# Swaps in a minibinder against ribosomal protein uL23

The binder covered a surface of helices, strands and loops on large ribosomal subunit protein uL23 from Latilactobacillus sakei subsp. sakei, where hydrophobic side chains lie alongside charged ones.

Target sequence: MEARDVILRPVVTESSMAAMDDKKYTFDVDVRANKTQVRYAIEEIFGVNVKNVNIMNVRGKLKRQGRYAGYTKKRRKAIVTLTADSKEIKIFED

Starting minibinder, 66 residues: SQRQFDRMMAVLMAGVPVLSPGNRAEFKREFLRIWQAAEATDDLALLRRYLQEAKRLYRRYKRRDQ

Modelled complex:
């Protein structure tokens, strides 16, 4: 699975923004992605070093259609903690 | 595309710890506002404008730290 298919989009909320002070960044990731795949994808896409990855499974929305209920698509989120040293290189590219 | 927008916004997020604490707090507030506005539209031209606004914002605060 290619890096661009593992990392879907950033999660941007007040909570996730606050975590950035501690070099923690939250992403929606492919439901099939494991910690190793997320680490390598972030390192490849952004050119950074990852300290650790925490995976959270997020249940889809409960949806009713007639007398049946079912869940919409599952989501997987990853909190990626970066080390200090490589991020500046990518930021200075214009 | 929406995917390019998301990727470039994530690059700017990686720059947040580079800013001084005061500038960091101000950038985060403005960045979130831009992100929320971008979520409200499907217009690719408008997304490009929001991305350019976010880039200019980061450069402004980065210069203030120098």
């Amino acid at each position: 699975m290619e890096a661009r298919d593992v990392i879907l989009r950033p999660v941007v909320t007040e909570s996730s923004m606050a975590a950035m002070d501690d070099k923690k960044y939250t992403f929606d990731v492919d439901v099939r992605a494991n910690k190793t795949q997320v680490r390598y994808a972030i390192e490849e896409i952004f050119g950074v070093n990852v300290k650790n990855v925490n995976i959270m499974n997020v249940r889809g929305k409960l949806k009713r259609q007639g007398r049946y209920a079912g869940y919409t698509k599952k989501r997987r989120k990853a909190i990626v903690t970066l080390t200090a040293d490589s991020k500046e290189i990518k930021i200075f590219e214009d | 595309s929406q995917r390019q927008f998301d990727r470039m916004m994530a690059v700017l997020m990686a720059g947040v710890p580079v800013l001084s604490p005061g500038n960091r707090a101000e950038f985060k507030r403005e960045f979130l506002r831009i992100w929320q506005a971008a979520e409200a539209t499907d217009d690719l031209a408008l997304l490009r404008r929001y991305l350019q606004e976010a880039k200019r914002l980061y450069r402004r605060y980065k210069r203030r730290d120098q």

The surface included target P10, V12, M17, M20, Y25 and F46, along with the charged R9 and D21. Below, residues belong to the binder unless marked as the target's. Every structure and every gain, loss or tie was computed rather than measured.

## 1. R24->N

R24, in helix 2, formed a salt bridge with target D21. The swap was predicted to favor binding, and this design became the running best. N24 hydrogen-bonded to target D21 and the binder shifted: Q2 reached the backbone of target L8, M9 met target P10, and D6 left target R9 and P10 for F46. The gain may have come from this repositioning.

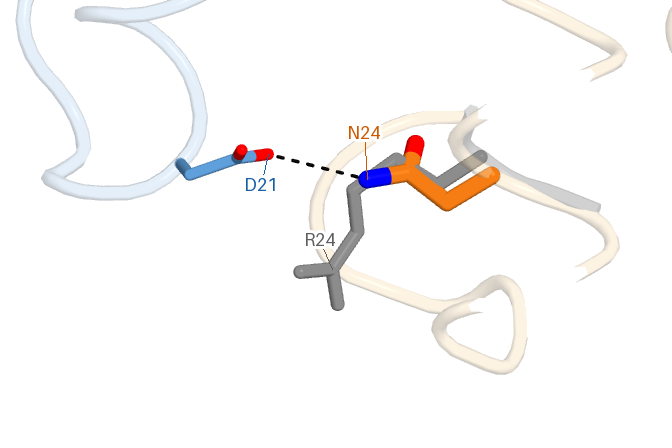
R24->N beside target D21, with the old side chain gray, the new one orange and the target blue. Each close-up shows one of several predicted models, with close polar atoms joined by dashes; the text goes by what most predictions agree on, which may be fewer bonds.

## 2. Q2->I and A10->I

In helix 1, Q2 hydrogen-bonded to the backbone of target L8, and A10 rested against target I91. With these swaps, predicted binding came out far weaker than for the running best. Neither isoleucine held a contact, and M9 lost target P10 and M20 as the binder moved. The missing hydrogen bond or crowding at position 10 could have been responsible.

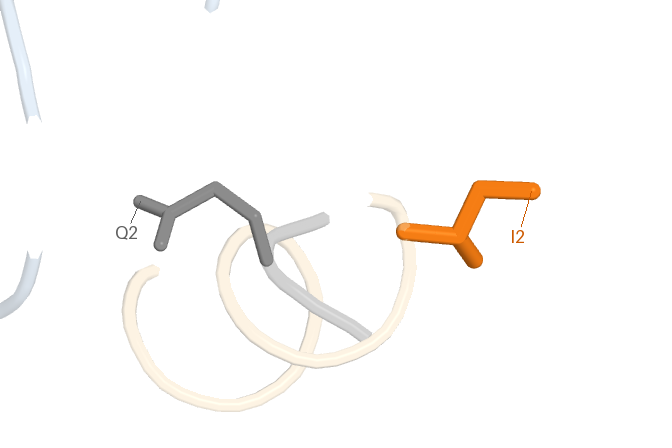
Q2->I, with the old binder laid onto the new pose and no target residue near enough to draw.

## 3. D6->F

D6, in helix 1, lay against target F46. The variant showed a large loss in computed affinity. F6 settled on target R9 and P10, and the displaced binder gained V11 contacts while M9 left target P10 and M20. The ring probably did not fit where aspartate had sat.

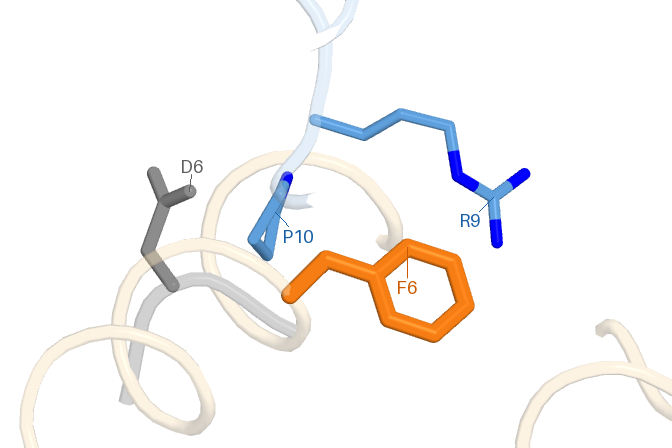
D6->F near target R9 and P10, with the old binder laid onto the new pose.

## 4. R7->Q

R7, in helix 1, only grazed target D94. The swap had an essentially neutral influence on predicted binding and was not kept. Q7 found no lasting partner, and A14 lost target I91. The charge at position 7 apparently contributed little.

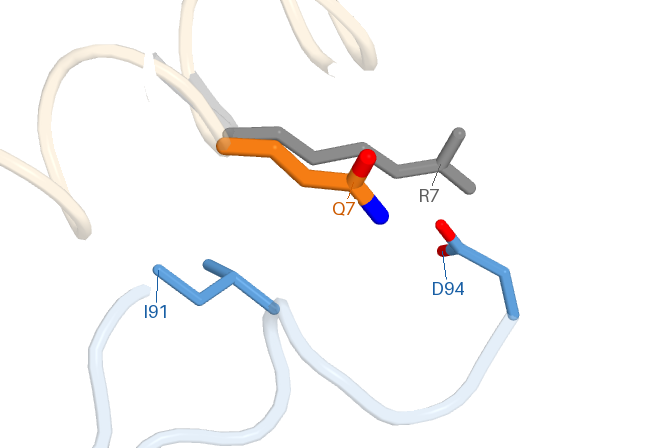
R7->Q with target I91 and D94.

## 5. D6->F and A14->Q

D6 touched target F46, and A14, further along helix 1, touched target I91. With both swaps, modelled binding came out much weaker than for the running best. In an altered pose, F6 met target R9 and P10, and Q14 met target F46 and I89. D6->F alone had done similar damage, so this design said little about glutamine.

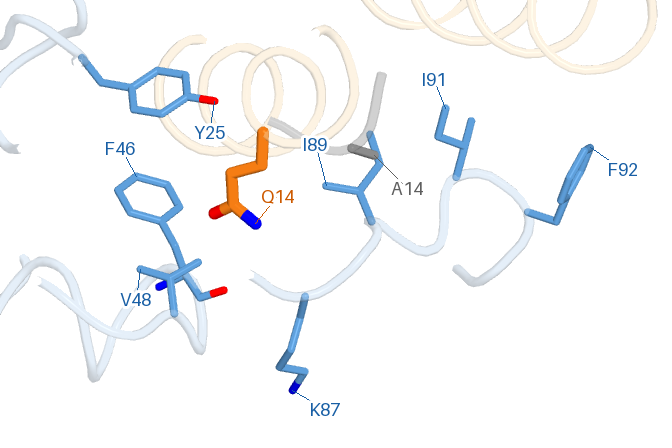
A14->Q among target Y25, F46, I89 and I91.

## 6. R3->E and V16->I

In helix 1, R3 sat near the like charge of target R4, and V16 contacted target M20. Computed affinity fell sharply. E3 made no stable contact and I16 kept target M20, but the binder moved, separating D6 from target F46 and M9 from target P10. Any relief of charge repulsion seemed outweighed, though neither swap was isolated.

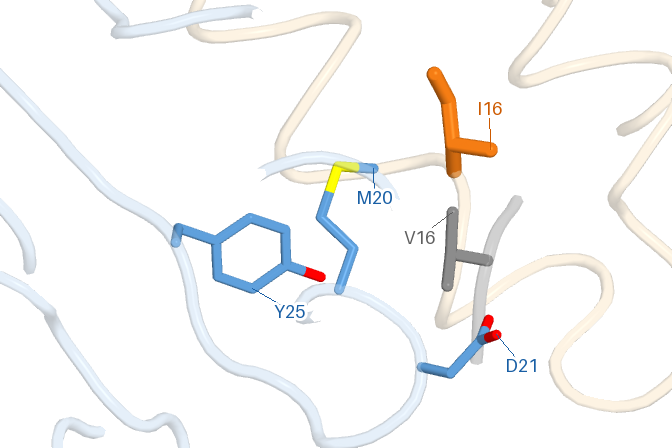
V16->I with target M20, D21 and Y25.

## 7. A10->W and K28->R

A10 touched target I91. K28, in helix 2, lay against target M17, hydrogen-bonded to its backbone and formed a salt bridge with target D21. The pair strongly disfavored predicted binding. R28 preserved lysine's contacts, while W10 reached target P10, Y25, F27, F46, V48 and L82. Accommodating the indole may have caused the accompanying shift, which pulled M9 off target P10.

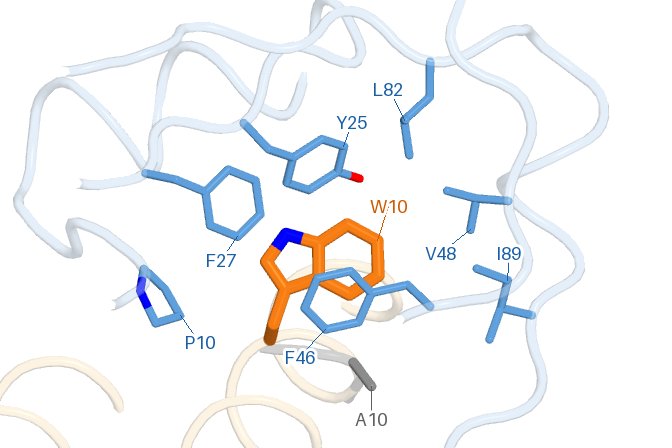
A10->W among target P10, Y25, F27 and F46.

## 8. A14->Q and N24->K

A14 rested on target I91, and N24 hydrogen-bonded to target D21. With these swaps, predicted binding came out stronger than for the running best, and both were carried forward. Q14 hydrogen-bonded to the backbone of target I89, and K24 formed a salt bridge with target D21. F5 gained target P10, while E39 lost its salt bridge to target R9. Either swap could have helped, although charge alone seemed an incomplete explanation, since R24 had also paired with target D21.

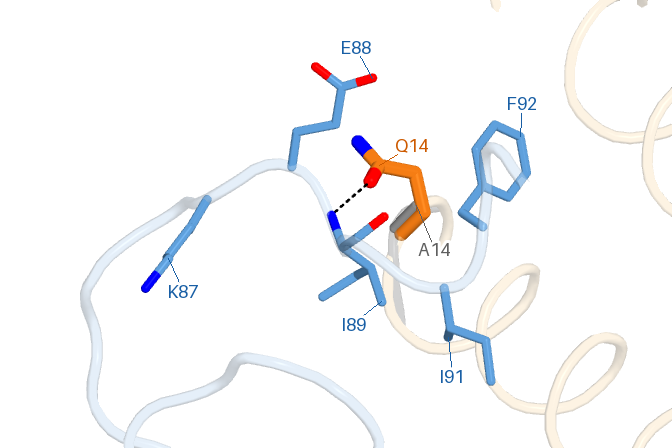
A14->Q beside target K87, E88, I89, I91 and F92.

## 9. Q2->R and F5->L

Early in helix 1, Q2 now only brushed target R4 and L8, while F5 lay on target P10. The variant lost computed affinity. R2 hydrogen-bonded to the backbone of target R4, I7 and L8, but L5 scarcely reached target P10, and M9 lost target M20. The new bonds apparently could not repay the lost packing.

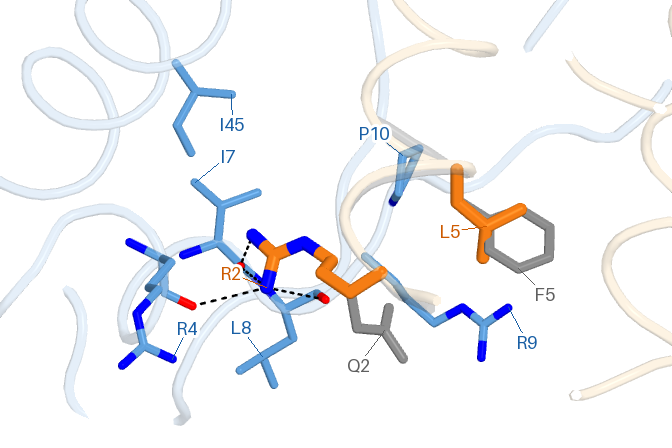
Q2->R and F5->L with target R4, I7, L8 and P10.

## 10. D6->Y and Q14->M

D6 contacted target F46, and Q14 bonded to the backbone of target I89. These swaps were predicted to disfavor binding heavily. Y6 moved onto target R9 and P10, and M14 onto target Y25, F46 and L82, while F5 and M9 left target P10. Both new side chains may have drawn helix 1 toward different hydrophobic partners.

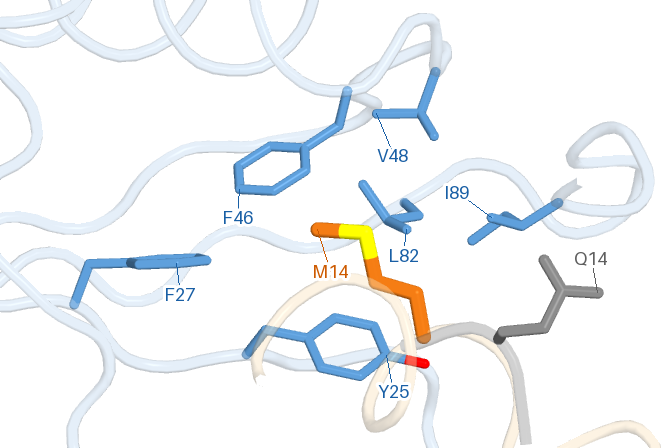
Q14->M near target Y25, F46 and L82, with the old binder laid onto the new pose.

## 11. V16->H and K28->L

V16 touched target M20, and K28 held target M17 and D21. With this pair, modelled binding came out far weaker than for the running best. H16 added a hydrogen bond to target D21, and L28 contacted target M17 and M20. Leucine cannot supply lysine's salt bridge or side-chain hydrogen bond, a plausible cost, though histidine may have contributed.

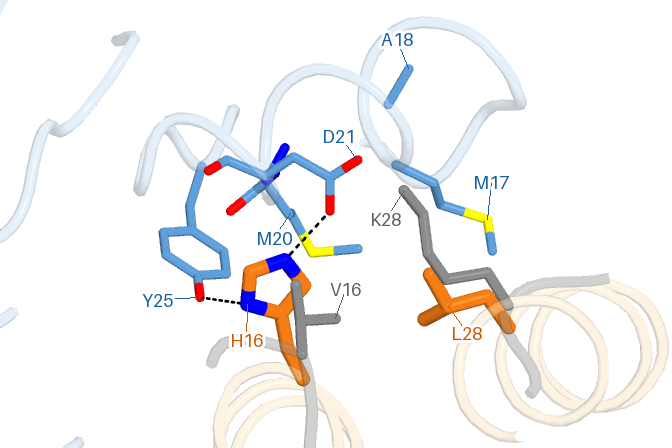
V16->H and K28->L with target M17, M20 and D21.

## 12. D6->F

D6 still lay against target F46, now in a binder carrying Q14 and K24. The swap gave a loss in predicted affinity, milder than in design 3. The pose held, and F6 touched target I7, R9, P10, I45 and F92, but F5 lost target P10. The neighboring rings may have competed for that proline.

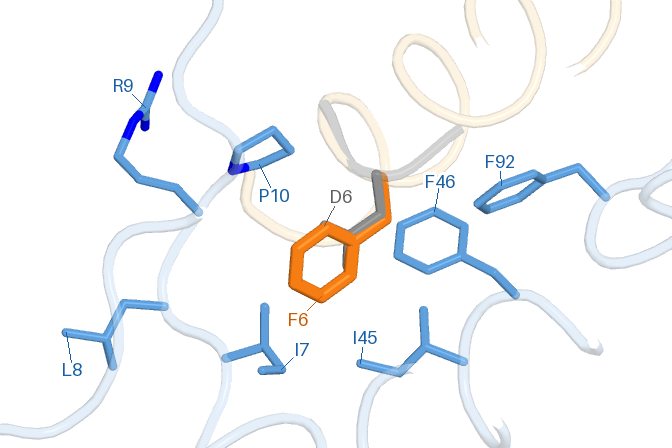
D6->F among target I7, R9, P10, I45 and F92.

## 13. Q14->L and Y58->W

Q14 bonded to the backbone of target I89, and Y58, in helix 3, leaned on target F92. Together the swaps strongly disfavored computed binding. W58 kept target F92, while L14 lay against target Y25, F46 and I89. The binder shifted, taking F5 and M9 off target P10, perhaps because leucine preferred a hydrophobic site and could not make glutamine's hydrogen bond.

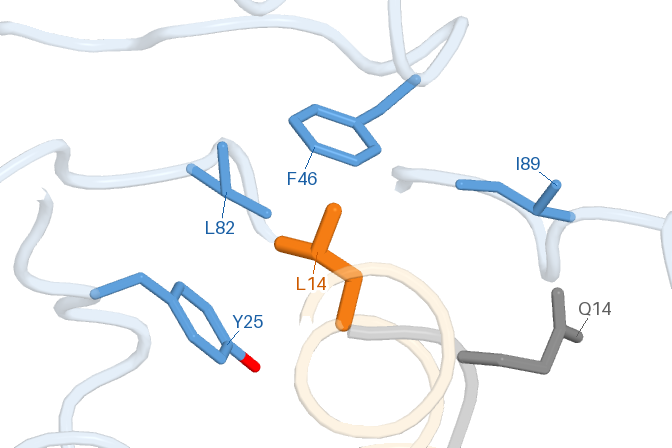
Q14->L near target Y25, F46 and I89, with the old binder laid onto the new pose.

## 14. Q14->M and K55->Y

Q14 held the backbone of target I89, and K55, in helix 3, touched target F92. With these swaps, predicted binding fell far below the running best. Y55 contacted target I91 and F92, while M14 reached target Y25, F27, F46 and L82. The binder moved with losses resembling those in designs 10 and 13, implicating a hydrophobic residue 14 without isolating it.

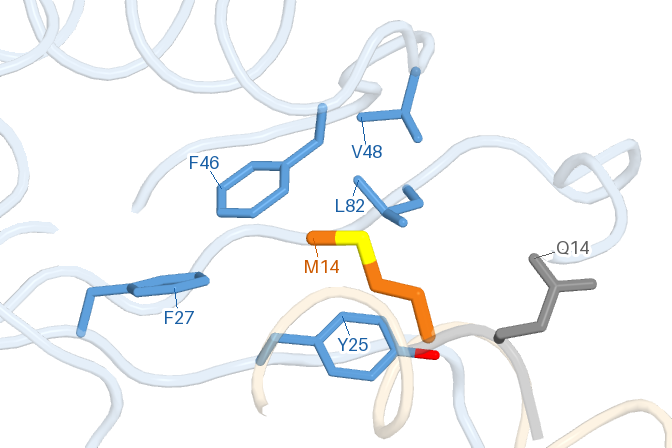
Q14->M near target Y25, F27, F46 and L82, with the old binder laid onto the new pose.

## 15. P17->A

P17, in helix 1, made only glancing contact with target Y25. Computed affinity was about unchanged, and proline was retained. A17 had no consistent partner. F5 lost target P10 and M9 lost target M20, so those losses alone did not explain the earlier declines.

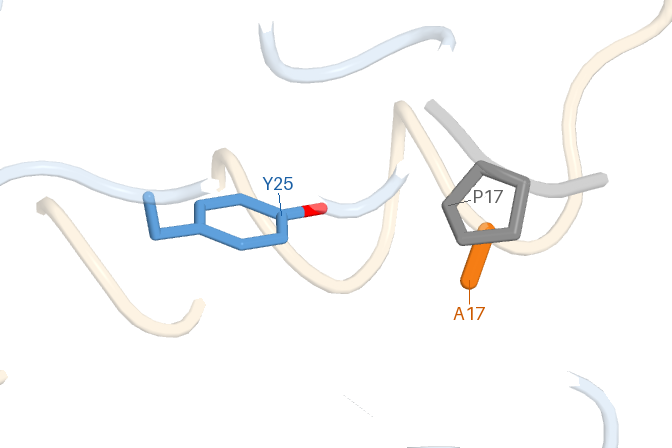
P17->A beside target Y25.

## 16. K28->R and F31->L

In helix 2, K28 engaged target M17 and D21, while F31 skimmed target M17. The pair was predicted to disfavor binding severely. The binder could not be placed reliably, so contacts offered no explanation.

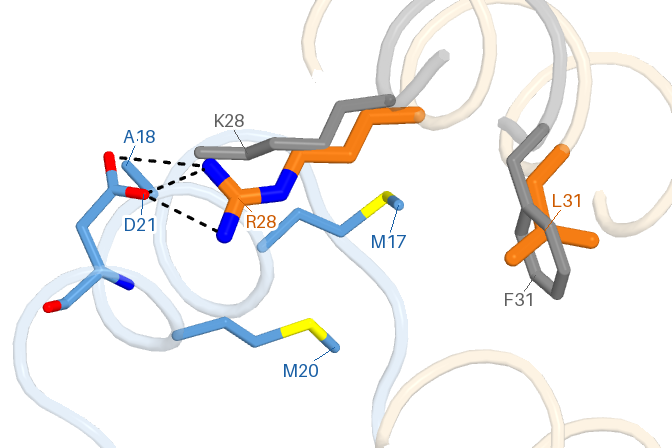
K28->R and F31->L with target M17, A18, M20 and D21.

## 17. F5->H and D6->F

F5 rested on target P10, and D6 on target F46. With both replaced, modelled binding came out much weaker than for the running best. H5 held no contact, F6 lay along target I7 through P10, and M9 left target M20, F27 and F46. A ring at position 6 had probably helped displace the binder again.

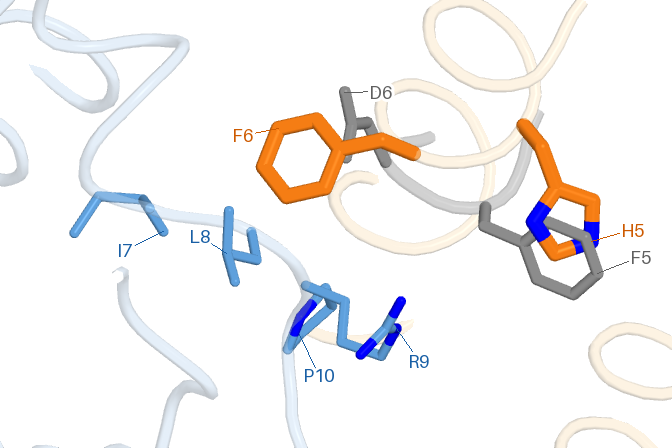
D6->F and F5->H near target I7, L8, R9 and P10, with the old binder laid onto the new pose.

## What this target wants from a binder

Design 8 was best overall, differing from the start by A14->Q and R24->K. Its predicted binding was far stronger than the start's, with a confidently modelled interface.

Final sequence: SQRQFDRMMAVLMQGVPVLSPGNKAEFKREFLRIWQAAEATDDLALLRRYLQEAKRLYRRYKRRDQ

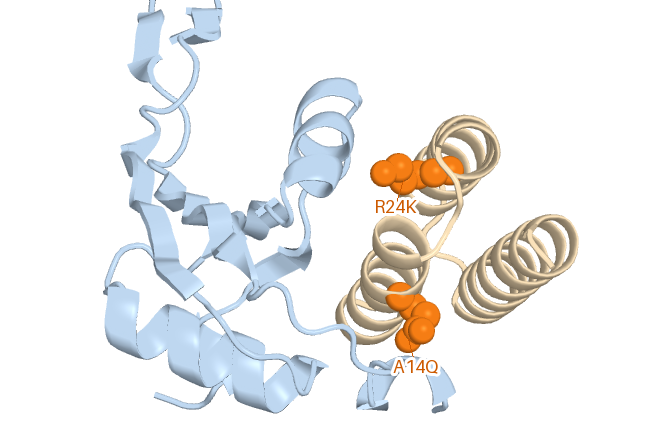
The final complex, with the target pale blue, the binder pale orange and side chains changed from the start as orange spheres.

The predictions favored a hydrophobic face on helix 1, where F5, M9, A10, L12, M13 and V16 together covered target P10, V12, M20, Y25, F27, F46, I89 and I91. L32 and W35 extended the packing around target V12, and K55 and Y58 met target F92. M9, L12, M13, L32 and W35 were never swapped, so their roles rested on the modelled contacts alone.

Around this face, the favored design used polar side chains: glutamine at 14 for the backbone of target I89, lysine at 24 for target D21, and lysine at 28 for target D21 and the M17 backbone. Positions 7 and 17 tolerated the swaps tried.

The predictions most clearly disfavored an aromatic ring in place of D6. Designs with bulk at 10, a hydrophobic residue at 14, or a replacement for F5 or K28 also fared worse, though always with a second swap present. Most large predicted losses came with a displaced binder, suggesting that added hydrophobic contact was worth little when it disturbed the rest of the interface.